The target, a TusA-related sulfurtransferase: MITMSESISPDETVDSRGAACPGPLMDLIGKVQDADPGTVIELQTSDSGSKGDVPEWIDEAGHELLDTVEHDDYWSIYVEKTD

The starting binder, a nanobody (VHH): QVQLQESGGGLVQPGGSLRLSCAASGFTSRFSAISWVRQAPGEGREWVSSIVSPFGAPYYADSVKGRFTIARDNVKNTLYLLMDSLKSDDTAVYYCAKADLLYLRVEYMDYWGQGTQVTVSS

Structure prediction before any mutation:
Amino acid sequence: MITMSESISPDETVDSRGAACPGPLMDLIGKVQDADPGTVIELQTSDSGSKGDVPEWIDEAGHELLDTVEHDDYWSIYVEKTD
Amino acid sequence: QVQLQESGGGLVQPGGSLRLSCAASGFTSRFSAISWVRQAPGEGREWVSSIVSPFGAPYYADSVKGRFTIARDNVKNTLYLLMDSLKSDDTAVYYCAKADLLYLRVEYMDYWGQGTQVTVSS
Repeated sequence: MITMSESISPDETVDSRGAACPGPLMDLIGKVQDADPGTVIELQTSDSGSKGDVPEWIDEAGHELLDTVEHDDYWSIYVEKTD
Repeated sequence: QVQLQESGGGLVQPGGSLRLSCAASGFTSRFSAISWVRQAPGEGREWVSSIVSPFGAPYYADSVKGRFTIARDNVKNTLYLLMDSLKSDDTAVYYCAKADLLYLRVEYMDYWGQGTQVTVSS
């Protein structure tokens, strides 16, 4: 069985661990605005509210959620900017 | 339909205070930013401050942090900018602007008010 998350190599990593909602989402949005289309961004968050809100924002903004990987004490959320 | 109308501008002395208001209506998006943006004569538009929905969190440009306070009254659908310790380089037309999807960069703001003049002069 091949796990999808092991093959993702992000172009940018945004480390927002320790920040409370909406800090991680706003950090991601700042990076997305500066990135070219096709850029893969990893957001790292330890906030469970942000873990829920970030995928919802990605969908509404029209970008692509590639994967969410759960680690021991944080999540990695991988997004590809589509525009 | 989104409508934004600013008021409260005027002439003040350096060190003075002023409160701007923005009547804001027609918002439908879950994620949005409503912002104050200013434009000094002969210059580009500069982001000043925002409140982001649905969270209610305020954000400030470094140039105004500690001096300006953004607040929103959801009952009156009004955004405020409380400006203290005003300086001559705060002189500008101040706009209320809205961006969908929490964008805080001026180029992503879709809706703009008419602006209100703030002049700080001794």

The site is mostly helical. On the target, loop residues Cys21 and Pro22 join Leu25, Met26, Ile29, Trp57 and Ala61 to form a hydrophobic surface, accompanied by polar Gln33 and acidic Asp34, Asp53, Glu56 and Glu60. The binder meets it with Arg30 and Phe31 of CDR1, Val52, Phe55 and Ala57 of CDR2, and residues 101 to 105 and Tyr108 of CDR3. Numbering is sequential along each chain and follows no antibody scheme.

Structures and outcomes alike are computed, so each verdict reflects a predicted interface rather than a measured affinity. Every substitution is made in the working design, the best binder so far, which at first is the starting sequence.

## Design 1: position 101

Between p.Leu101Asn and the working design, the predicted binding advantage goes to the working design. Leu101 lies against target Trp57, Glu60 and Ala61. Asparagine keeps the backbone hydrogen bond to Trp57 but packs only against Ala61. New contacts elsewhere, including hydrogen bonds to target Glu60 and His63, apparently do not repay the loss of nonpolar surface.

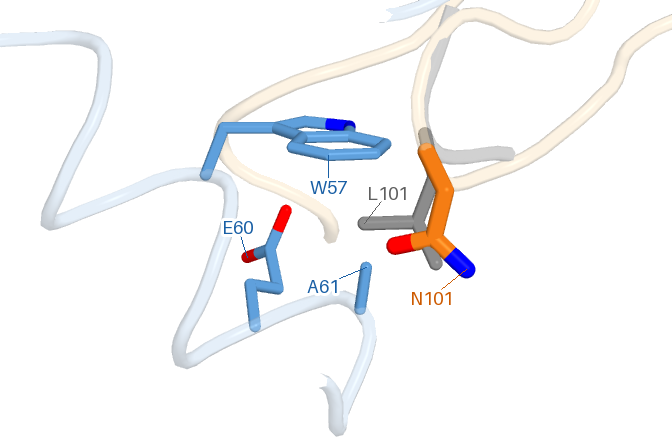
Close-up of p.Leu101Asn, with the old side chain gray, the new one orange, and target Trp57, Glu60 and Ala61 blue. These views use one predicted model apiece and draw its polar contacts as dashes; the text follows the consensus of the predictions, so the two can differ.

## Design 2: positions 31, 104 and 105

The binder with p.Phe31Arg, p.Leu104Gln and p.Arg105Lys is expected to bind far less avidly than the working design. Before the change, Phe31 rests on target Glu56, Trp57 and Glu60, Leu104 covers Met26, and Arg105 forms a salt bridge with Asp34. The variant has no reliable pose. Lysine preserves the charge, but making two hydrophobic residues polar plausibly costs packing.

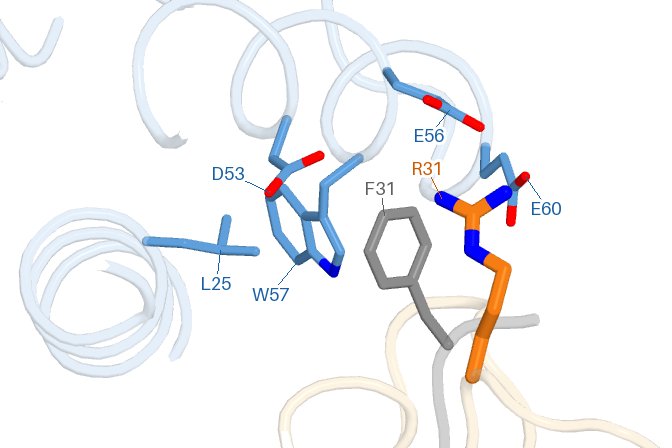
p.Phe31Arg, laid onto the earlier pose, with target Glu56, Trp57 and Glu60.

## Design 3: positions 31, 55 and 104

With p.Phe31Asp, p.Phe55Lys and p.Leu104Thr, modelled binding comes out far weaker than for the working design. Three hydrophobic side chains go at once, including the Phe55 ring that spans target Cys21, Pro22, Leu25 and Asp53. The variant cannot be placed with confidence, although aspartate would probably be repelled by target Glu56 and Glu60.

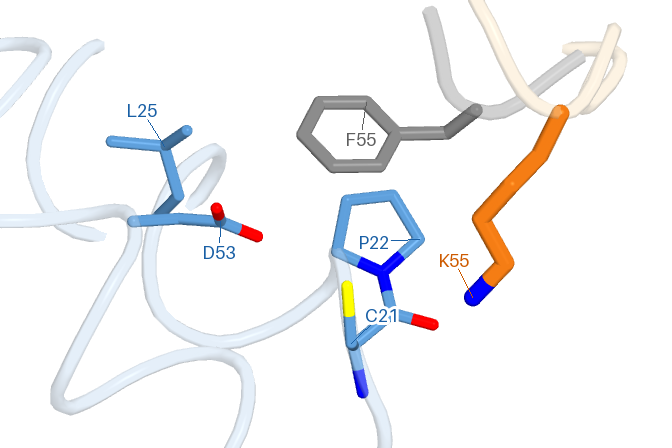
p.Phe55Lys, laid onto the earlier pose, with target Cys21, Pro22, Leu25 and Asp53.

## Design 4: position 103

Set against the working design, p.Tyr103Phe has the advantage in predicted binding. Either ring contacts target Ile29, Gln33 and Trp57, so this packing does not need the hydroxyl. Binder Arg105 also gains a hydrogen bond to target Gln33, which may contribute to the improvement. This variant becomes the working design.

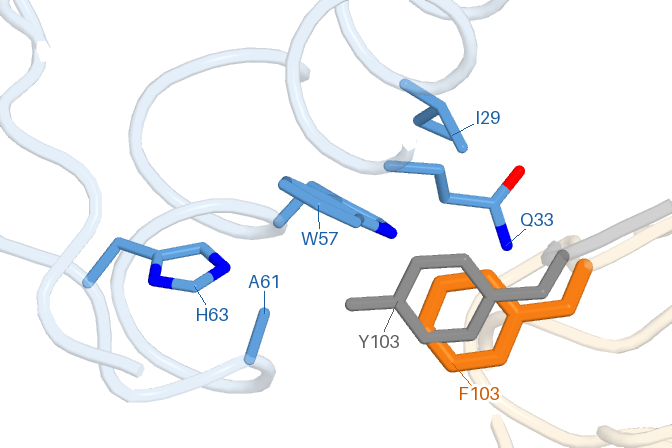
p.Tyr103Phe with target Ile29, Gln33 and Trp57.

## Design 5: positions 55, 103 and 108

A binder carrying p.Phe55Ile, p.Phe103Ser and p.Tyr108Thr is predicted to bind much less avidly than the working design. It loses three aromatic rings and has no dependable pose. Tyr108 only grazes target Gln33, so the likelier costs lie at 55 and 103. Serine in particular is too small to span target Ile29 and Trp57.

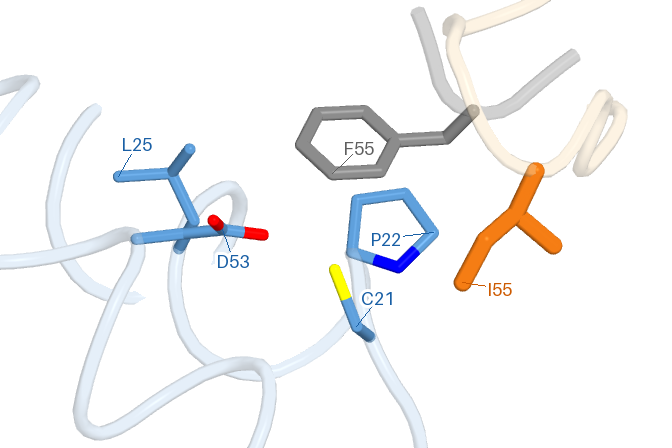
p.Phe55Ile with target Cys21, Pro22, Leu25 and Asp53.

## Design 6: position 102

With p.Leu102Ile, computed binding is far weaker than for the working design. Leucine reaches target Leu25, Met26, Ile29 and Trp57, whereas isoleucine keeps only Met26 and Ile29. Binder Phe31 picks up target Leu25, but Arg105 loses its hydrogen bond to Gln33. The isomers are similarly hydrophobic, which points to shape: branching next to the backbone seems to fit poorly here.

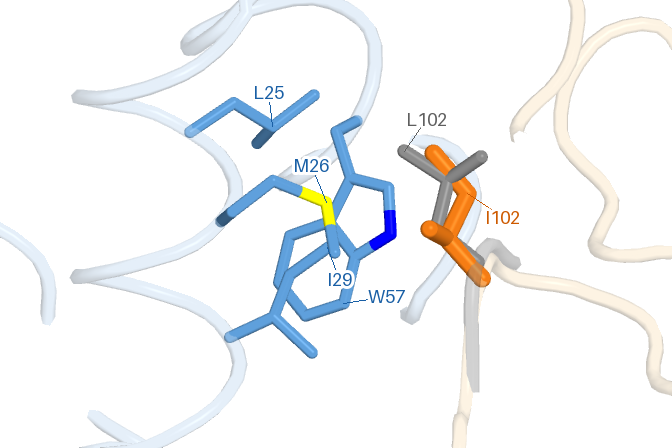
p.Leu102Ile with target Leu25, Met26, Ile29 and Trp57.

## Design 7: position 101

Between p.Leu101Phe and the working design, predicted binding strongly favors the working design. Leu101 fits against target Glu60 and Ala61 and makes a backbone hydrogen bond to Trp57. The phenylalanine variant yields no trustworthy pose. Its ring may be too bulky, suggesting that hydrophobicity alone does not satisfy this position.

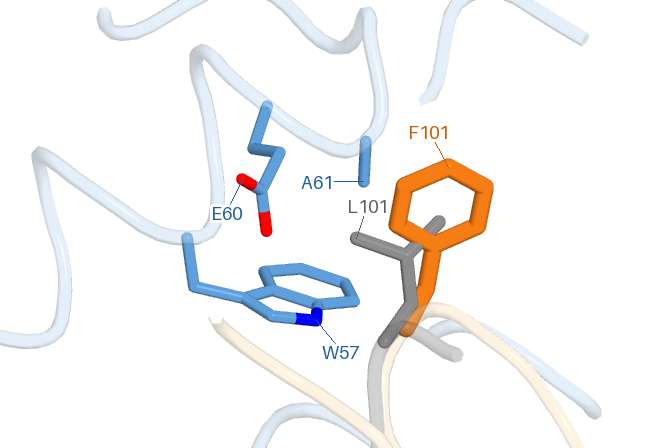
p.Leu101Phe with target Trp57, Glu60 and Ala61.

## Design 8: positions 55, 103 and 105

The binder with p.Phe55Arg, p.Phe103Tyr and p.Arg105Ser is expected to bind far less avidly than the working design. Its placement is uncertain. Tyr103 is accommodated in the starting binder, so suspicion falls on the other substitutions. One puts a charge where a ring covers target Pro22 and Leu25, and the other removes the salt-bridge partner of target Asp34.

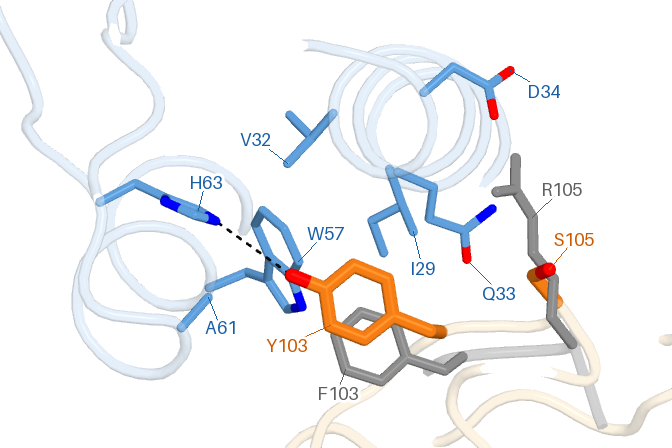
p.Phe103Tyr and p.Arg105Ser with target Ile29, Gln33, Asp34 and Trp57.

## Design 9: positions 30, 105 and 108

With p.Arg30Thr, p.Arg105Ile and p.Tyr108Ala, predicted binding comes out much weaker than for the working design. Arg30 pairs with target Asp53 and Glu56, and Arg105 with Asp34. Their neutral replacements cannot form salt bridges, and no convincing pose emerges. Lost charge complementarity is a reasonable explanation, but each substitution's share is unknown.

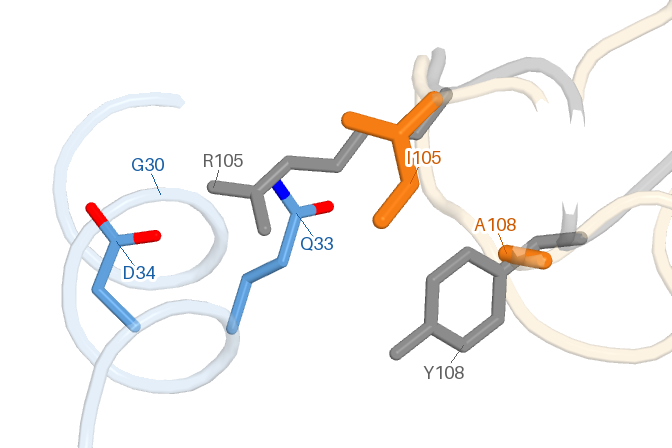
p.Arg105Ile and p.Tyr108Ala with target Gly30, Gln33 and Asp34.

## Design 10: positions 55 and 103

Against p.Phe55Ile with p.Phe103His, the working design holds a large advantage in modelled binding. Both phenylalanines cover hydrophobic surface, around target Pro22 and Ile29 respectively. The variant's contacts are unresolved, but isoleucine lacks a broad flat face and histidine is smaller and more polar than phenylalanine, so either could weaken packing.

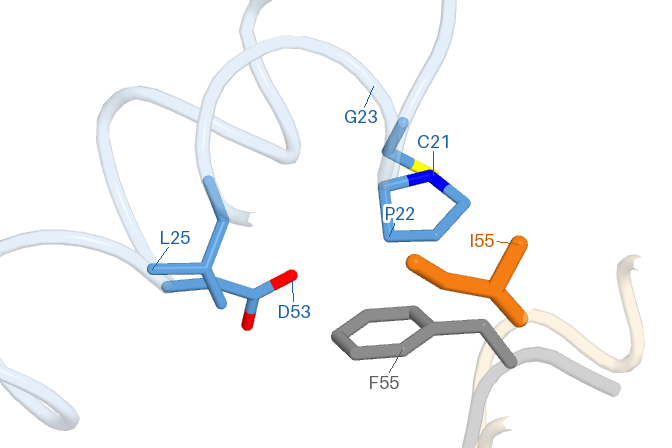
p.Phe55Ile, laid onto the earlier pose, with target Cys21, Pro22, Leu25 and Asp53.

## Design 11: positions 57 and 101

A binder with p.Ala57Pro and p.Leu101Asn is predicted to bind far less avidly than the working design. It has no reliable pose. Asn101 is already unfavorable alone in design 1. Binder Ala57 sits against target Pro22, and proline may add a penalty by constraining the CDR2 backbone.

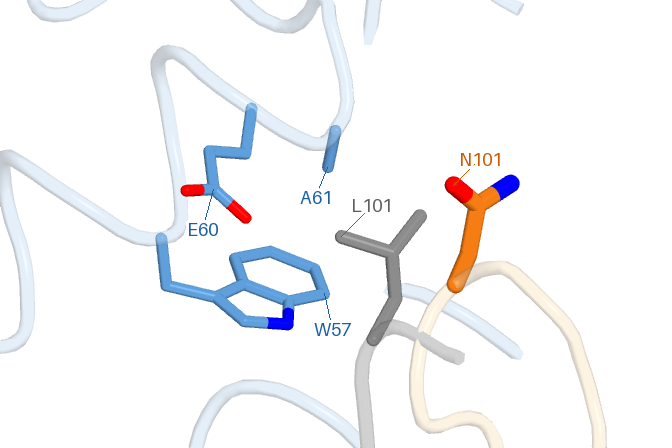
p.Leu101Asn, laid onto the earlier pose, with target Trp57, Glu60 and Ala61.

## Design 12: positions 34, 103 and 108

With p.Ile34Met, p.Phe103Tyr and p.Tyr108Asp, computed binding comes out stronger than for the working design. Asp108 hydrogen-bonds to target Gln33, which Tyr108 only brushes. Tyr103 keeps the ring contacts with target Ile29, Gln33 and Trp57, and binder residue 34 has no steady target contact in either form. A carboxylate suits the glutamine amide and may explain the gain, but no design isolates it. All three substitutions enter the working design.

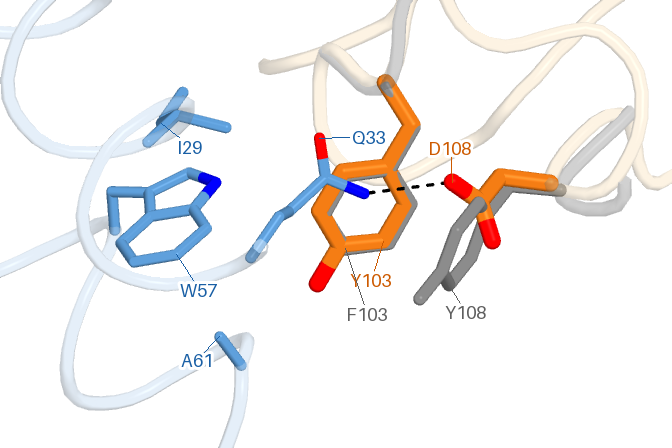
p.Phe103Tyr and p.Tyr108Asp with target Ile29, Gln33 and Trp57.

## Design 13: positions 52, 101 and 105

When p.Val52Gln, p.Leu101Met and p.Arg105Ala are compared together with the working design, predicted binding heavily favors the latter. Val52 lightly touches target Pro22 and Met26, an unpromising setting for an amide. Methionine changes the shape presented to target Glu60 and Ala61, and alanine cannot pair with Asp34. The pose is uncertain, and these possible costs cannot be separated.

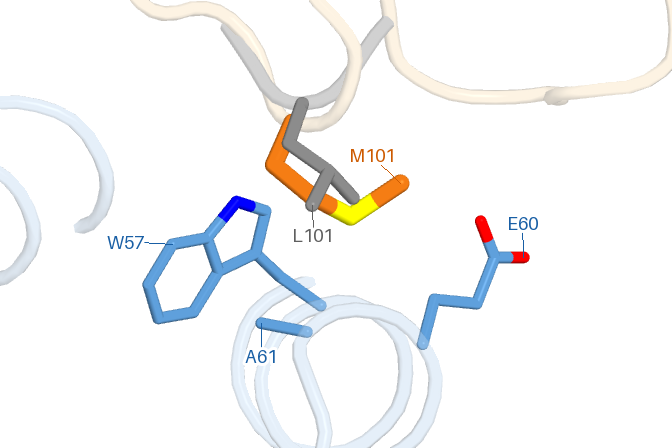
p.Leu101Met with target Trp57, Glu60 and Ala61.

## Design 14: positions 30 and 110

The binder with p.Arg30Tyr and p.Asp110Gln is expected to bind more avidly than the working design. The salt bridges from Arg30 to target Asp53 and Glu56 disappear, and Tyr30 makes no lasting target contact. Nor does binder residue 110, before or after. The contacts do not explain the gain, but those salt bridges appear dispensable in this combination. Both substitutions are carried forward.

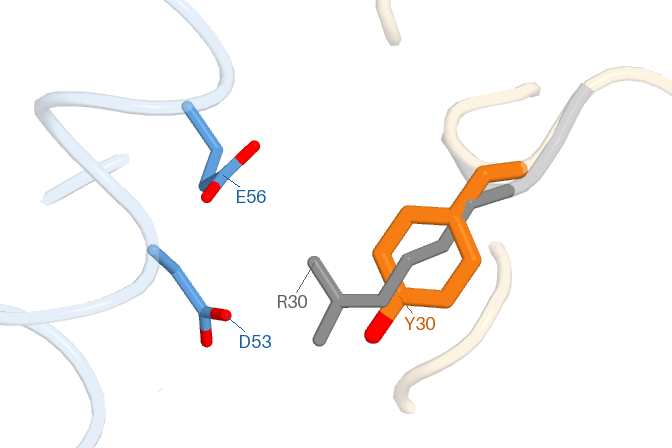
p.Arg30Tyr with target Asp53 and Glu56.

## Design 15: positions 101 and 108

With p.Leu101Ile and p.Asp108His, modelled binding is far weaker than for the working design. His108 still hydrogen-bonds to target Gln33 and also packs against it. Ile101 keeps the backbone bond to target Trp57 and the contact with Ala61, but loses Glu60. Nearby, binder Leu102 loses target Leu25, and Arg105 its hydrogen bond to Gln33. Either substitution may therefore disturb its CDR3 neighbors.

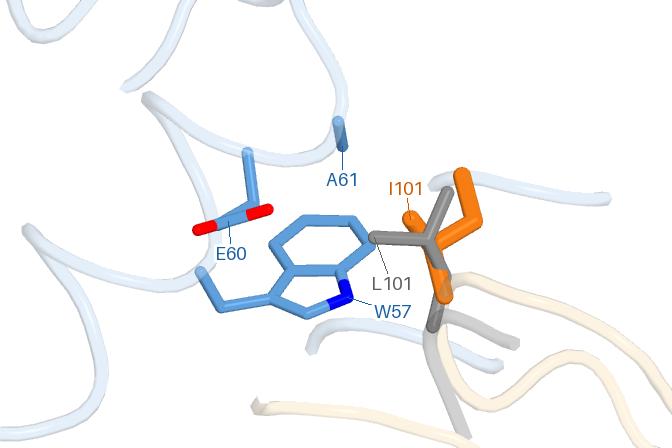
p.Leu101Ile with target Trp57, Glu60 and Ala61.

## Design 16: positions 59, 102 and 108

Against p.Tyr59Phe, p.Leu102His and p.Asp108Met, the working design has a wide lead in predicted binding. The variant cannot be positioned reliably. Histidine brings a polar ring to target Leu25, Met26 and Ile29, and methionine removes the carboxylate that bonds to Gln33. Both seem likelier costs than replacing Tyr59, which only skims target Pro22 and Met26.

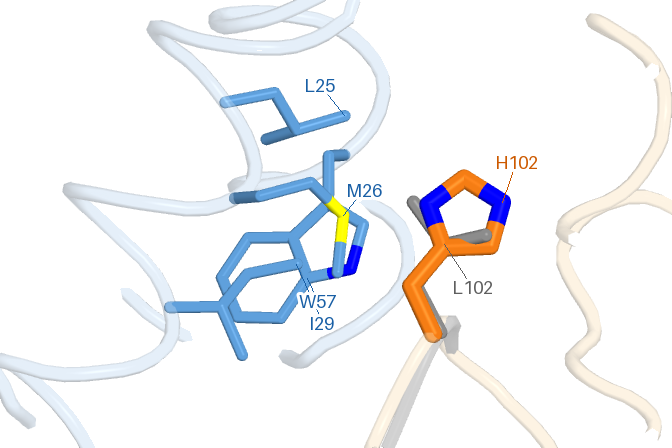
p.Leu102His with target Leu25, Met26, Ile29 and Trp57.

## Design 17: positions 104 and 105

A binder carrying p.Leu104Val and p.Arg105Asn is predicted to bind less avidly than the working design. Val104 keeps only a faint contact with target Met26. Asn105 just reaches target Gln33, losing both the hydrogen bond there and the salt bridge to Asp34. Shorter reach and lost charge probably account for the decline.

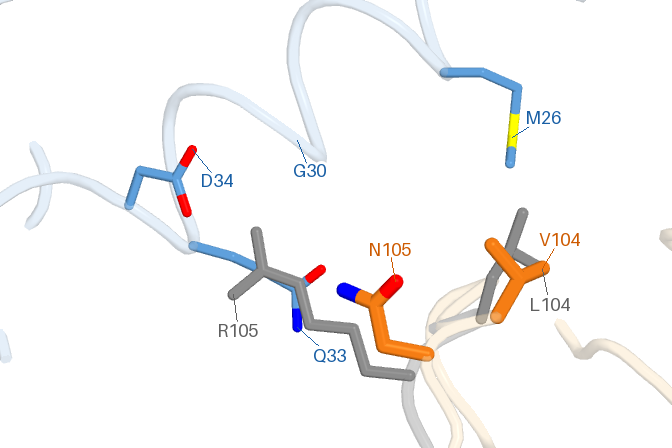
p.Arg105Asn and p.Leu104Val with target Met26, Gln33 and Asp34.

## Design 18: positions 31 and 104

With p.Phe31Val and p.Leu104Ile, computed binding comes out much weaker than for the working design. Both positions stay hydrophobic, yet no dependable pose results. Valine may be too small to replace the ring on target Glu56 and Trp57, and isoleucine may fit target Met26 less well than leucine does.

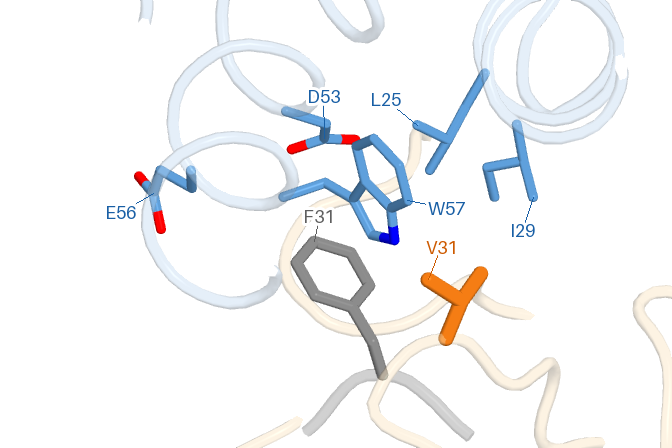
p.Phe31Val with target Leu25, Asp53, Glu56 and Trp57.

## Design 19: position 55

Between p.Phe55Pro and the working design, a large predicted binding advantage goes to the working design. Proline retains target Cys21 and Pro22 but does not extend to Leu25 and Asp53. Binder Phe31 takes up both contacts and Tyr30 hydrogen-bonds to target Asp53, apparently without compensating. The Phe55 ring seems valuable because it spans the target's loop and helices.

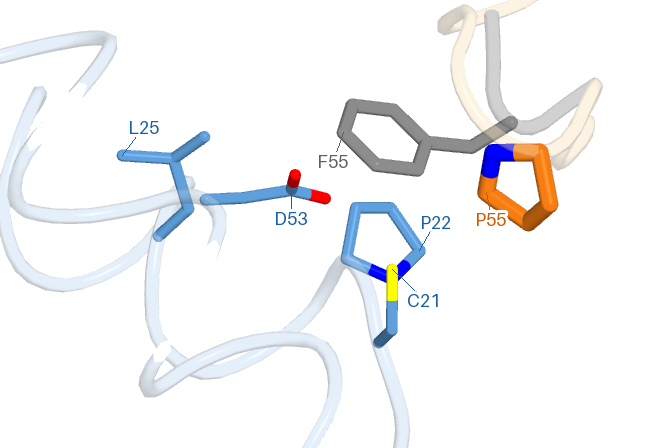
p.Phe55Pro with target Cys21, Pro22, Leu25 and Asp53.

## What the target wants

The best binder overall is design 14: QVQLQESGGGLVQPGGSLRLSCAASGFTSYFSAMSWVRQAPGEGREWVSSIVSPFGAPYYADSVKGRFTIARDNVKNTLYLLMDSLKSDDTAVYYCAKADLLYLRVEDMQYWGQGTQVTVSS

It differs from the start by p.Arg30Tyr, p.Ile34Met, p.Tyr108Asp and p.Asp110Gln. Its predicted binding is far better, and its interface is modelled with confidence.

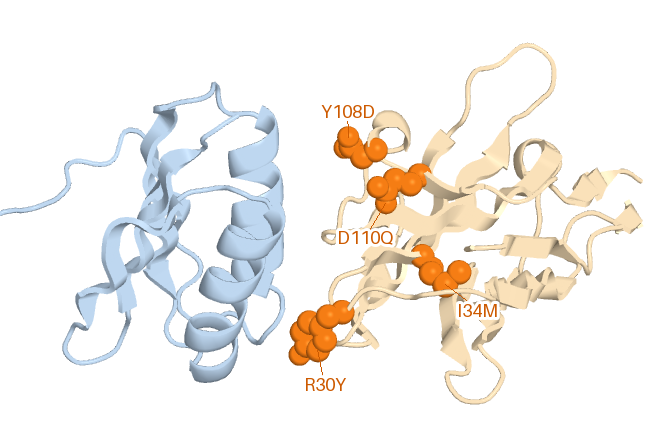
The final complex, with the target pale blue, the binder pale orange and side chains that differ from the start as orange spheres.

The predictions favor a closely fitted hydrophobic center in CDR3. Leu101 lies against target Glu60 and Ala61 with a backbone hydrogen bond to Trp57, and Leu102 covers target Leu25, Met26 and Ile29. Position 103 takes phenylalanine or tyrosine against target Ile29, Gln33 and Trp57, with phenylalanine ahead in the only direct comparison. In CDR2, Phe55 bridges target Pro22 and Leu25, supported by the smaller binder residues Val52 and Ala57.

On the less direct evidence of combined substitutions, the predictions also favor Phe31 on target Trp57 and Leu104 on target Met26. At the polar edge, they favor a long, positive Arg105 for target Asp34 and a hydrogen-bonding Asp108 for target Gln33, while binder position 30 need not carry a charge. They disfavor polar or shortened side chains at the main hydrophobic contacts, a bulky ring at 101, and even the seemingly conservative isoleucine at 102.